The starting design was a nanobody of 113 residues, modelled with all three CDR loops against a plasmid stabilization protein from Sphingobacteriaceae. Residues are numbered sequentially along each chain, without an antibody numbering scheme.

Target sequence: MKLEVRWTPNAEQTFDVIYQFVLEQWGFEIAENLKLKILKTLDQISEQPFLFQESSLKDVRKAVISKYTSLFYEVLENHILLVFFWDNRQQPIF

Starting design: QVQLQESGGGLVQPGGSLRLSCAASGTIYSFYGMGWYRQAPGKERELVASIRVSGSTNYAESVEGRFTISRDNVKNTLYLQMNSLKPEDTAMYYCRDGFLGSWGQGTQVTVSS

Predicted complex (target, then binder):
Amino acid sequence: MKLEVRWTPNAEQTFDVIYQFVLEQWGFEIAENLKLKILKTLDQISEQPFLFQESSLKDVRKAVISKYTSLFYEVLENHILLVFFWDNRQQPIF
Amino acid sequence: QVQLQESGGGLVQPGGSLRLSCAASGTIYSFYGMGWYRQAPGKERELVASIRVSGSTNYAESVEGRFTISRDNVKNTLYLQMNSLKPEDTAMYYCRDGFLGSWGQGTQVTVSS
């Protein structure tokens, strides 16, 4: 049975920053494709909450969305809680 | 996947009130960037109100002070309370999921004497 996925304000904010950066740097098509990759990952997590490995953060798991983006989430009793998104590239994002 | 179903539209006299509901079903994308839009005949869809995960709201100038957006995270339902309705508010009203841009089927609001 699929668990409900819920956003936190921090996840919303961190995704917004990444999306805007991708949009500005690589355009609308690539930015929208990022949303599709995230959707696929969220579907996987909702069905298999423990599919992705634990991170160094206690009780937080890391799902790699793409070379450039990861999602950090928690598995709670009745839902999946999205904690934040992270840009995996080594170049600074200012 | 998210499925959105609007309800609560109808025919109302000027000055009346309606409360629109948008039921979201599915397991993903609860309330990321959700909002209400409307489209009058021959016009483009326009944003009416939006609400962020933080609870911050934004309203079109034409409805500010008259409409209130809210949500119930337990029921996965988005609401639009519409007060002091005017003929200019006549339109098909849609809720929209801000992540993928999915739309509901719409609910008609008609304001006429």

In CDR1, T27 lay against the target's K2 and shared a backbone hydrogen bond with its V5, while I28 touched target L42 and D43, and Y29 met target L39. The binder's Y32 rested on target W7, E12 and F15 and hydrogen-bonded to D16. From CDR2, R52 formed salt bridges with target E12 and D16, V53 covered W7, T8, P9 and E12, and S54 touched P9. From CDR3, F99 sat among the target's W7, F15, K35 and I38, and L100 leaned on its L39.

None of these binders was made or assayed, and all structures and binding effects are predictions. Each trial altered the baseline, meaning the best design up to that point, and its substitutions were kept only if they improved on it.

The first trial introduced T27D, which, if tested, should come out about level with the baseline. The aspartate formed a salt bridge with target K2, and the binder's I28 picked up a contact with target V5, but the backbone hydrogen bond from position 27 to V5 disappeared. Gain and loss may have cancelled, and threonine stayed.

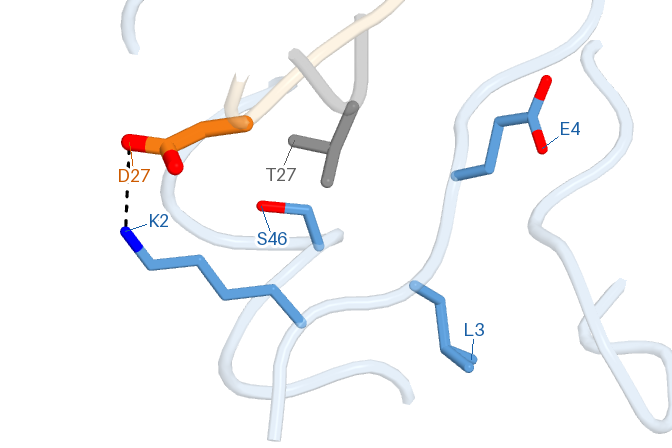
T27D near target K2, L3, E4 and S46, with the old side chain in gray, the new one in orange and target residues in blue. In every panel, a dashed line is a polar contact in that particular model; the discussion ignores those that don't recur across predictions.

Incorporating T27I, Y32Q and F99W together was predicted to reduce affinity greatly, and the binder could no longer be placed reliably. Glutamine removed a ring that had lain against target W7 and F15, tryptophan enlarged one already surrounded by target side chains, and isoleucine took away the hydroxyl at position 27. Any of these could have been responsible.

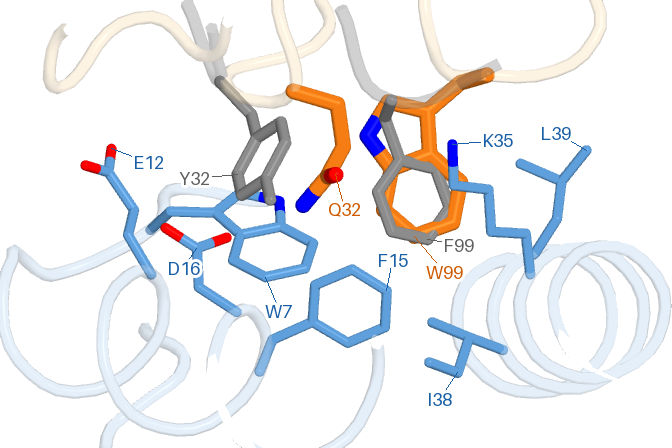
F99W and Y32Q with target W7, E12, F15, D16, K35, I38 and L39.

With L100F, the modelled hold of the binder on the target loosened sharply. The leucine had rested on L39, in a helix of the target, whereas the phenylalanine variant had no dependable binding position. Both side chains are hydrophobic, so the difficulty was probably the size or flat shape of the ring.

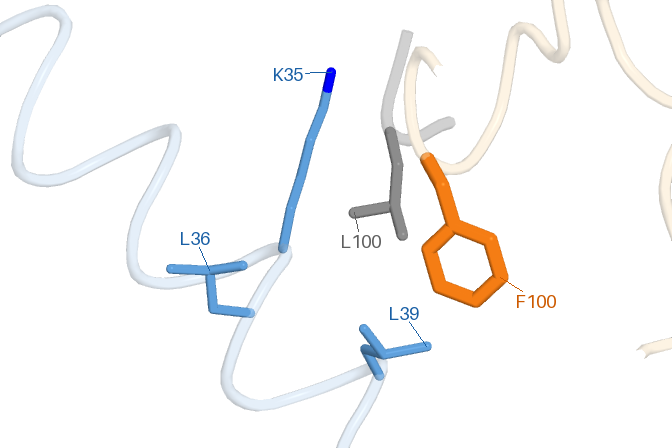
L100F laid onto the earlier design's pose, beside target K35, L36 and L39.

With L100I, the binder was expected to bind more tightly. Isoleucine touched target L39 just as leucine had, so the contacts alone did not explain the gain. It is the same size but branches closer to the backbone, which may have suited the helix surface or steadied CDR3. This variant became the baseline.

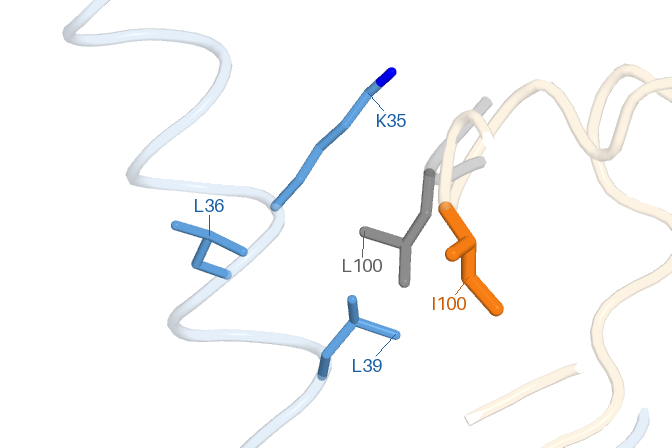
L100I beside target K35, L36 and L39.

The next trial combined Y32W, R52L and I100R, which should fall far behind the baseline if tested. No trustworthy arrangement of the complex emerged. Tryptophan removed the hydroxyl that had bonded to target D16, leucine removed a positive charge next to target E12, and arginine brought a charge to the nonpolar L39 contact. Their separate costs could not be distinguished.

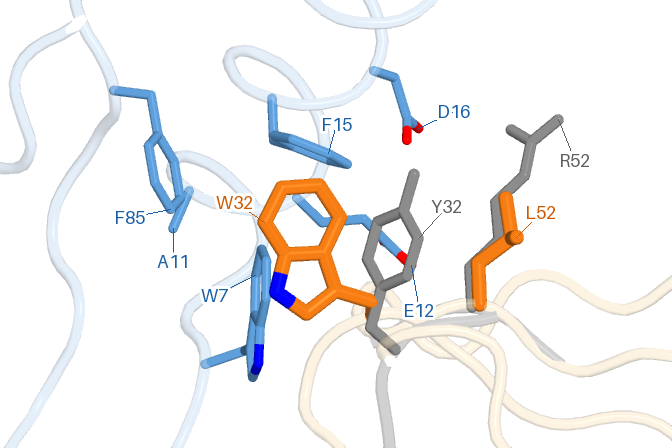
Y32W and R52L laid onto the earlier design's pose, with target W7, E12, F15 and D16.

Introducing Y29I, Y32L and F99A was predicted to lower affinity substantially. In the baseline, Y29 now lay against target E4, while Y32 and F99 shared the target's W7 and F15. With all three rings replaced by smaller aliphatic groups, the binder's placement became uncertain, plausibly because too little of this hydrophobic surface remained covered.

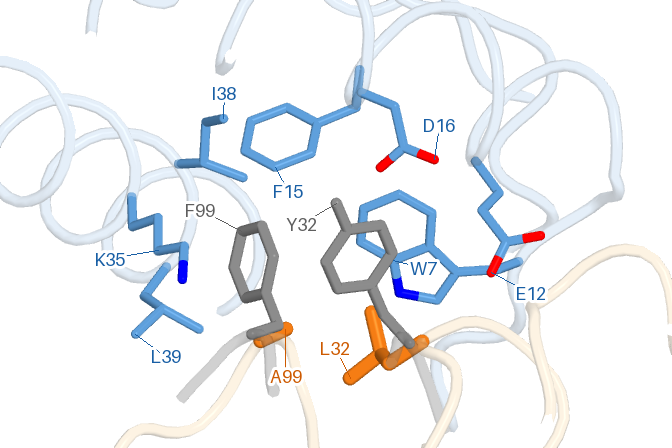
Y32L and F99A laid onto the earlier design's pose, with target W7, F15, K35, I38 and L39.

With I28R, Y29V and V53W, the computed grip on the target tightened greatly, and all three substitutions entered the baseline. The pose shifted. Positions 28 and 29, previously against target L42 and E4, no longer made steady contact. W53 covered the same stretch as valine had, target W7, T8, P9 and E12, with a broader surface and a hydrogen bond to E12.

The shift also affected residues that had not been substituted. The binder's F31 settled against target V5 and W7 and formed a backbone hydrogen bond to W7, also reaching L39 and L42. Y32 and R52 stopped lying against target E12, although R52 was salt-bridged to it in the new pose. The larger ring at position 53 and the recruitment of F31 were plausible sources of the gain, but no single substitution could be credited.

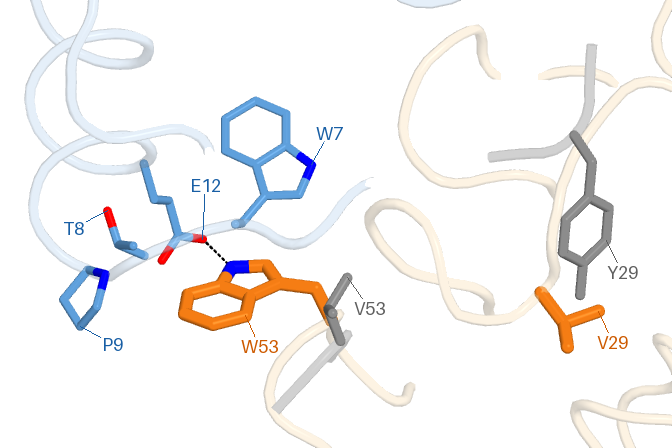
V53W and Y29V, with the old binder laid onto the new pose, and target W7, T8, P9 and E12.

With W53D, the binder was expected to bind far less tightly, and its position on the target was left unresolved. Aspartate gave up the broad surface that had covered target W7, T8 and P9. It also placed a negative charge near target E12, so repulsion may have compounded the lost packing.

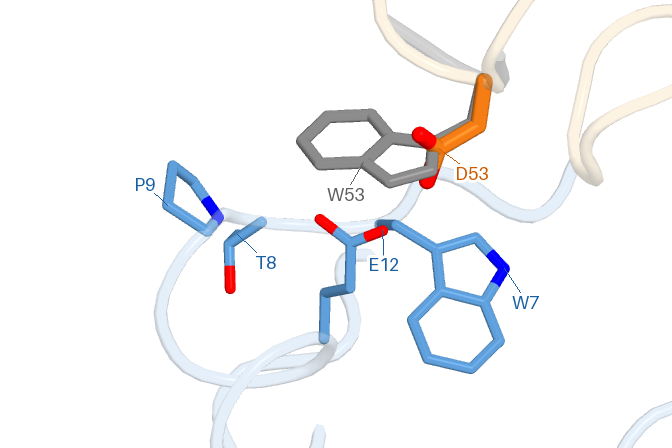
W53D laid onto the earlier design's pose, with target W7, T8, P9 and E12.

A variant carrying S30T should come out well behind the baseline if tested. Serine had only grazed target E4, whereas threonine formed a hydrogen bond with it, so the contacts did not account for the large loss. The added methyl group may have disturbed the loop next to the binder's F31.

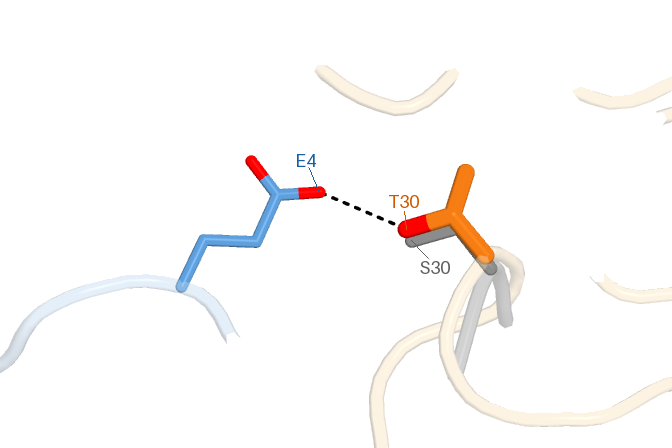
S30T beside target E4.

Incorporating F31L, R52Y and F99W was predicted to weaken binding severely, and the model gave no reliable placement. Leucine reduced the side chain lying against target V5, W7, L39 and L42, and tyrosine could not reproduce the salt bridge to target E12. Tryptophan added bulk between the target's W7, F15, K35 and L39. F99W had now appeared in two much weaker variants, though never alone.

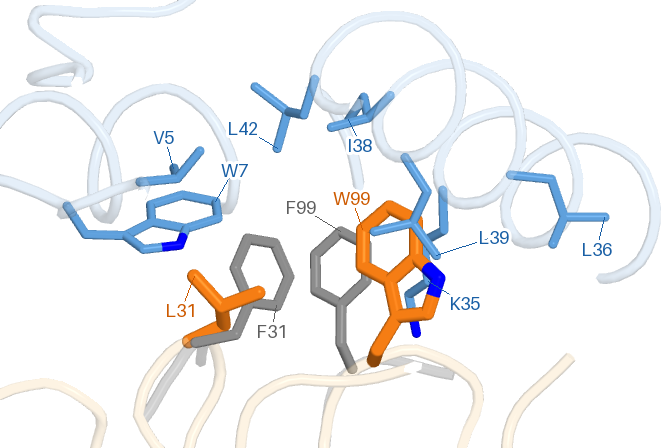
F99W and F31L laid onto the earlier design's pose, with target V5, W7, K35, L39 and L42.

With Y32D, the predicted hold on the target slackened greatly, and the binding geometry became uncertain. The tyrosine had been resting on target W7. Aspartate offered little surface to that ring and brought a negative charge toward the target's acidic E12 and D16, either of which could have been costly.

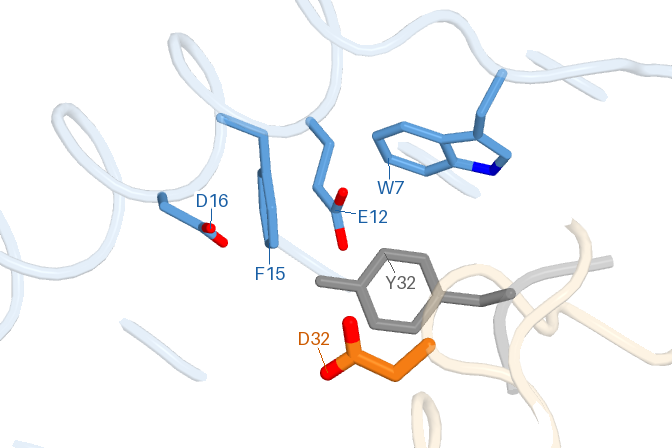
Y32D laid onto the earlier design's pose, with target W7, E12, F15 and D16.

With F31L, Y32F and W53T, the binder was expected to bind much more weakly, and it could not be positioned with confidence. All three original residues had touched target W7. Leucine and threonine reduced the surface available to it, while phenylalanine kept the ring at position 32 and lost only the hydroxyl. Thinner packing around W7 was a likely explanation.

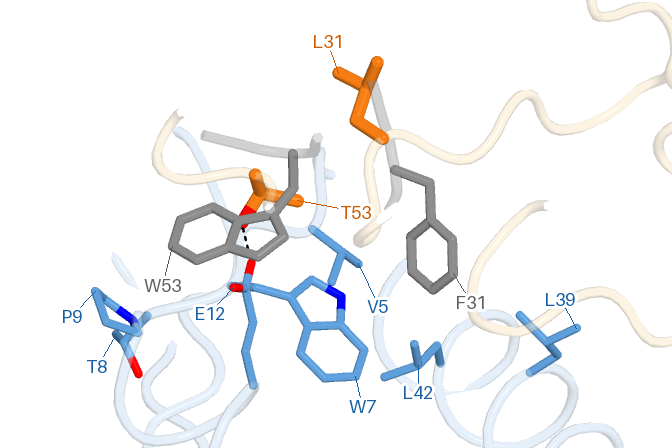
W53T and F31L with target V5, W7, T8, P9, E12, L39 and L42.

If tested, the combination of F31T, R52H and W53P should trail the baseline by a wide margin. Its pose was poorly defined. Threonine put a small polar group where F31 had met target V5, W7, L39 and L42. Histidine, shorter than arginine and mostly neutral, was a poor partner for target E12, and proline lacked both the area and the hydrogen-bond donor of tryptophan.

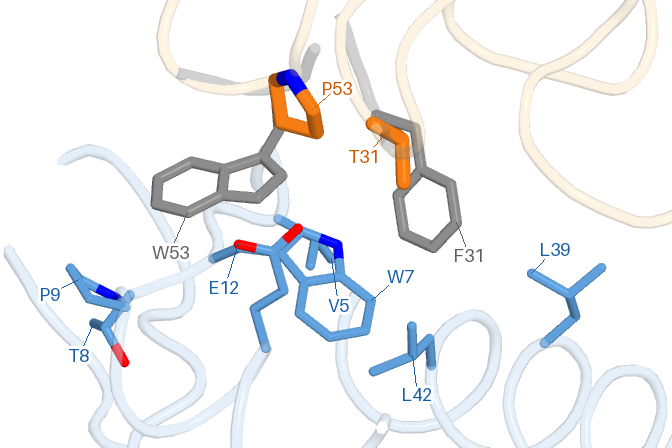
F31T and W53P laid onto the earlier design's pose, with target V5, W7, P9, E12, L39 and L42.

Introducing Y32G, W53T and G101D was predicted to cut affinity sharply, again without a settled pose. The first two substitutions stripped rings from target W7. The binder's G101 had made no lasting contact with the target, so any effect of aspartate there may have come through the shape or charge of CDR3.

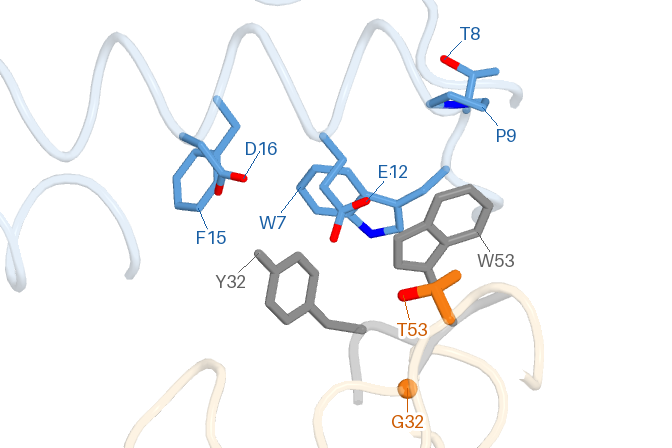
W53T and Y32G laid onto the earlier design's pose, with target W7, T8, P9, E12, F15 and D16.

With F31I, Y32F and F99E, the modelled hold became far looser, and the binder had no well-supported position. Glutamate could in principle pair with target K35, but it replaced a ring that also lay against the nonpolar W7, F15 and L39. A charge in that setting was probably unfavorable, although the ring lost at position 31 and the hydroxyl lost at 32 may have contributed.

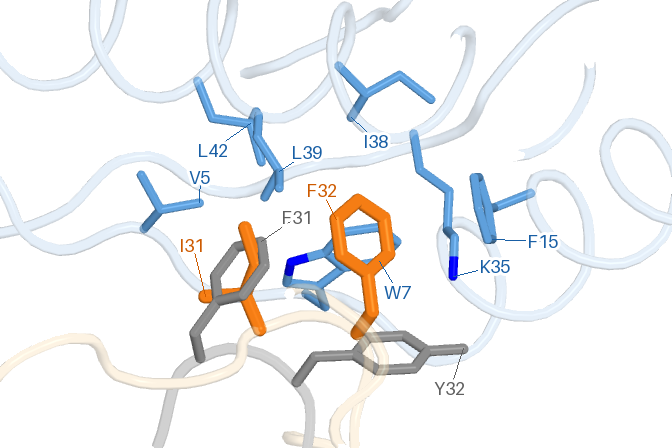
F31I and Y32F with target V5, W7, F15, K35, I38, L39 and L42.

With W53Y, the binder was expected to bind about as tightly as before. Tyrosine kept the contacts with target W7, T8 and E12 and also hydrogen-bonded to E12. It lost target P9, while the binder's Y32 regained contact with E12. Taken with W53D, this suggested that the position suited a large aromatic side chain able to donate a hydrogen bond. The baseline retained tryptophan.

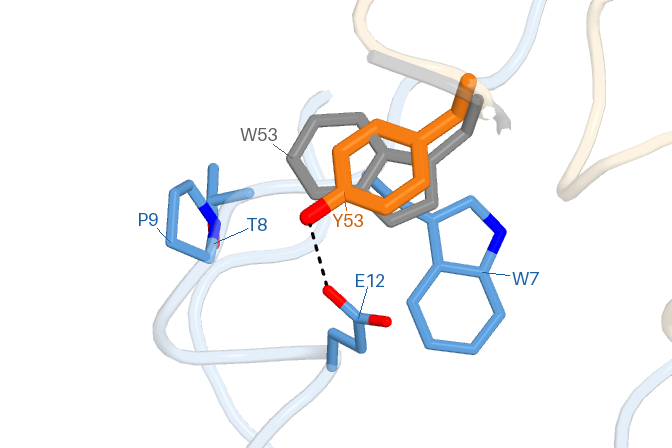
W53Y with target W7, T8, P9 and E12.

A variant with Y32F, W53T and I100L should come out far below the baseline if tested, and its placement was unreliable. Threonine shrank the cover over target W7, T8 and P9, and leucine reversed the earlier favorable substitution at target L39. Y32F, which preserved the ring against W7, was never tried alone, so the value of the hydroxyl remained unknown.

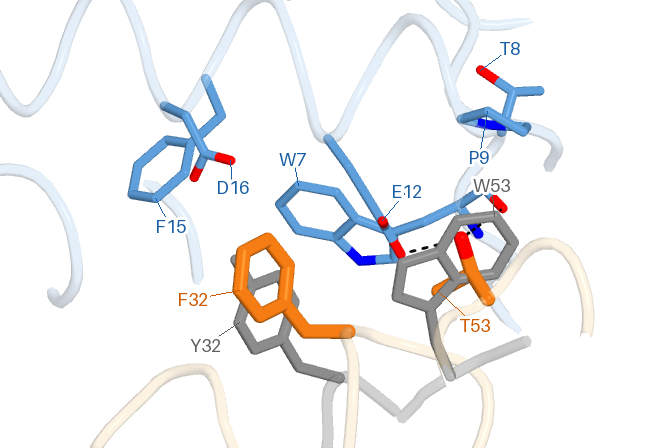
W53T and Y32F with target W7, T8, P9, E12, F15 and D16.

Incorporating Y32A was predicted to reduce affinity greatly, leaving no clear binding position. Alanine removed the ring from target W7 without adding a charge. Since aspartate had fared similarly, loss of the tyrosine side chain itself appeared sufficient to explain both results.

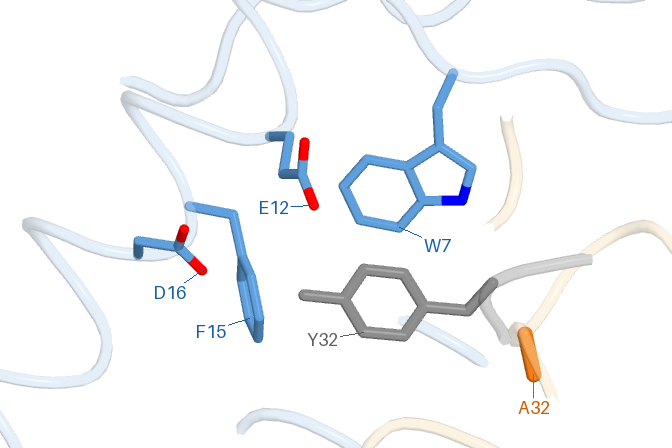
Y32A laid onto the earlier design's pose, with target W7, E12, F15 and D16.

The best design overall carried I28R, Y29V, V53W and L100I. It was predicted to bind far better than the starting design, and its interface was modelled with confidence.

Final design: QVQLQESGGGLVQPGGSLRLSCAASGTRVSFYGMGWYRQAPGKERELVASIRWSGSTNYAESVEGRFTISRDNVKNTLYLQMNSLKPEDTAMYYCRDGFIGSWGQGTQVTVSS

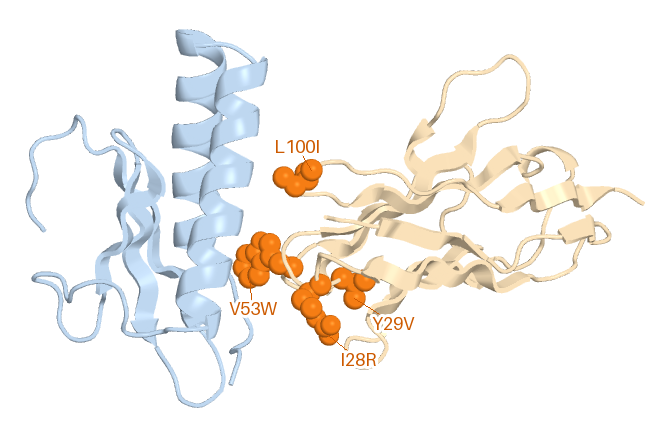
The whole final complex, with the target in pale blue, the binder in pale orange and the side chains that differ from the start as orange spheres.

The predictions favored a binder that surrounded the target's W7 with aromatic side chains at positions 31, 32, 53 and 99. F31 extended this cover to target V5, L39 and L42, and F99 to F15, K35 and L39, each adding a backbone hydrogen bond, although substitutions at these two positions were only examined in combination. Position 32 favored tyrosine over small or acidic residues, and position 53 accepted tryptophan or tyrosine, both hydrogen-bonding to target E12. R52 supplied a positive charge for that same glutamate, though its contribution was never isolated. Against target L39, position 100 favored isoleucine over leucine, and both over phenylalanine.

The predictions argued against shrinking the rings around the target's W7, placing aspartate near its acidic E12 and D16, putting an aromatic ring at position 100, or replacing the binder's S30 with threonine. New polar contacts at the edge of the site, with target K2 or E4, brought no predicted gain.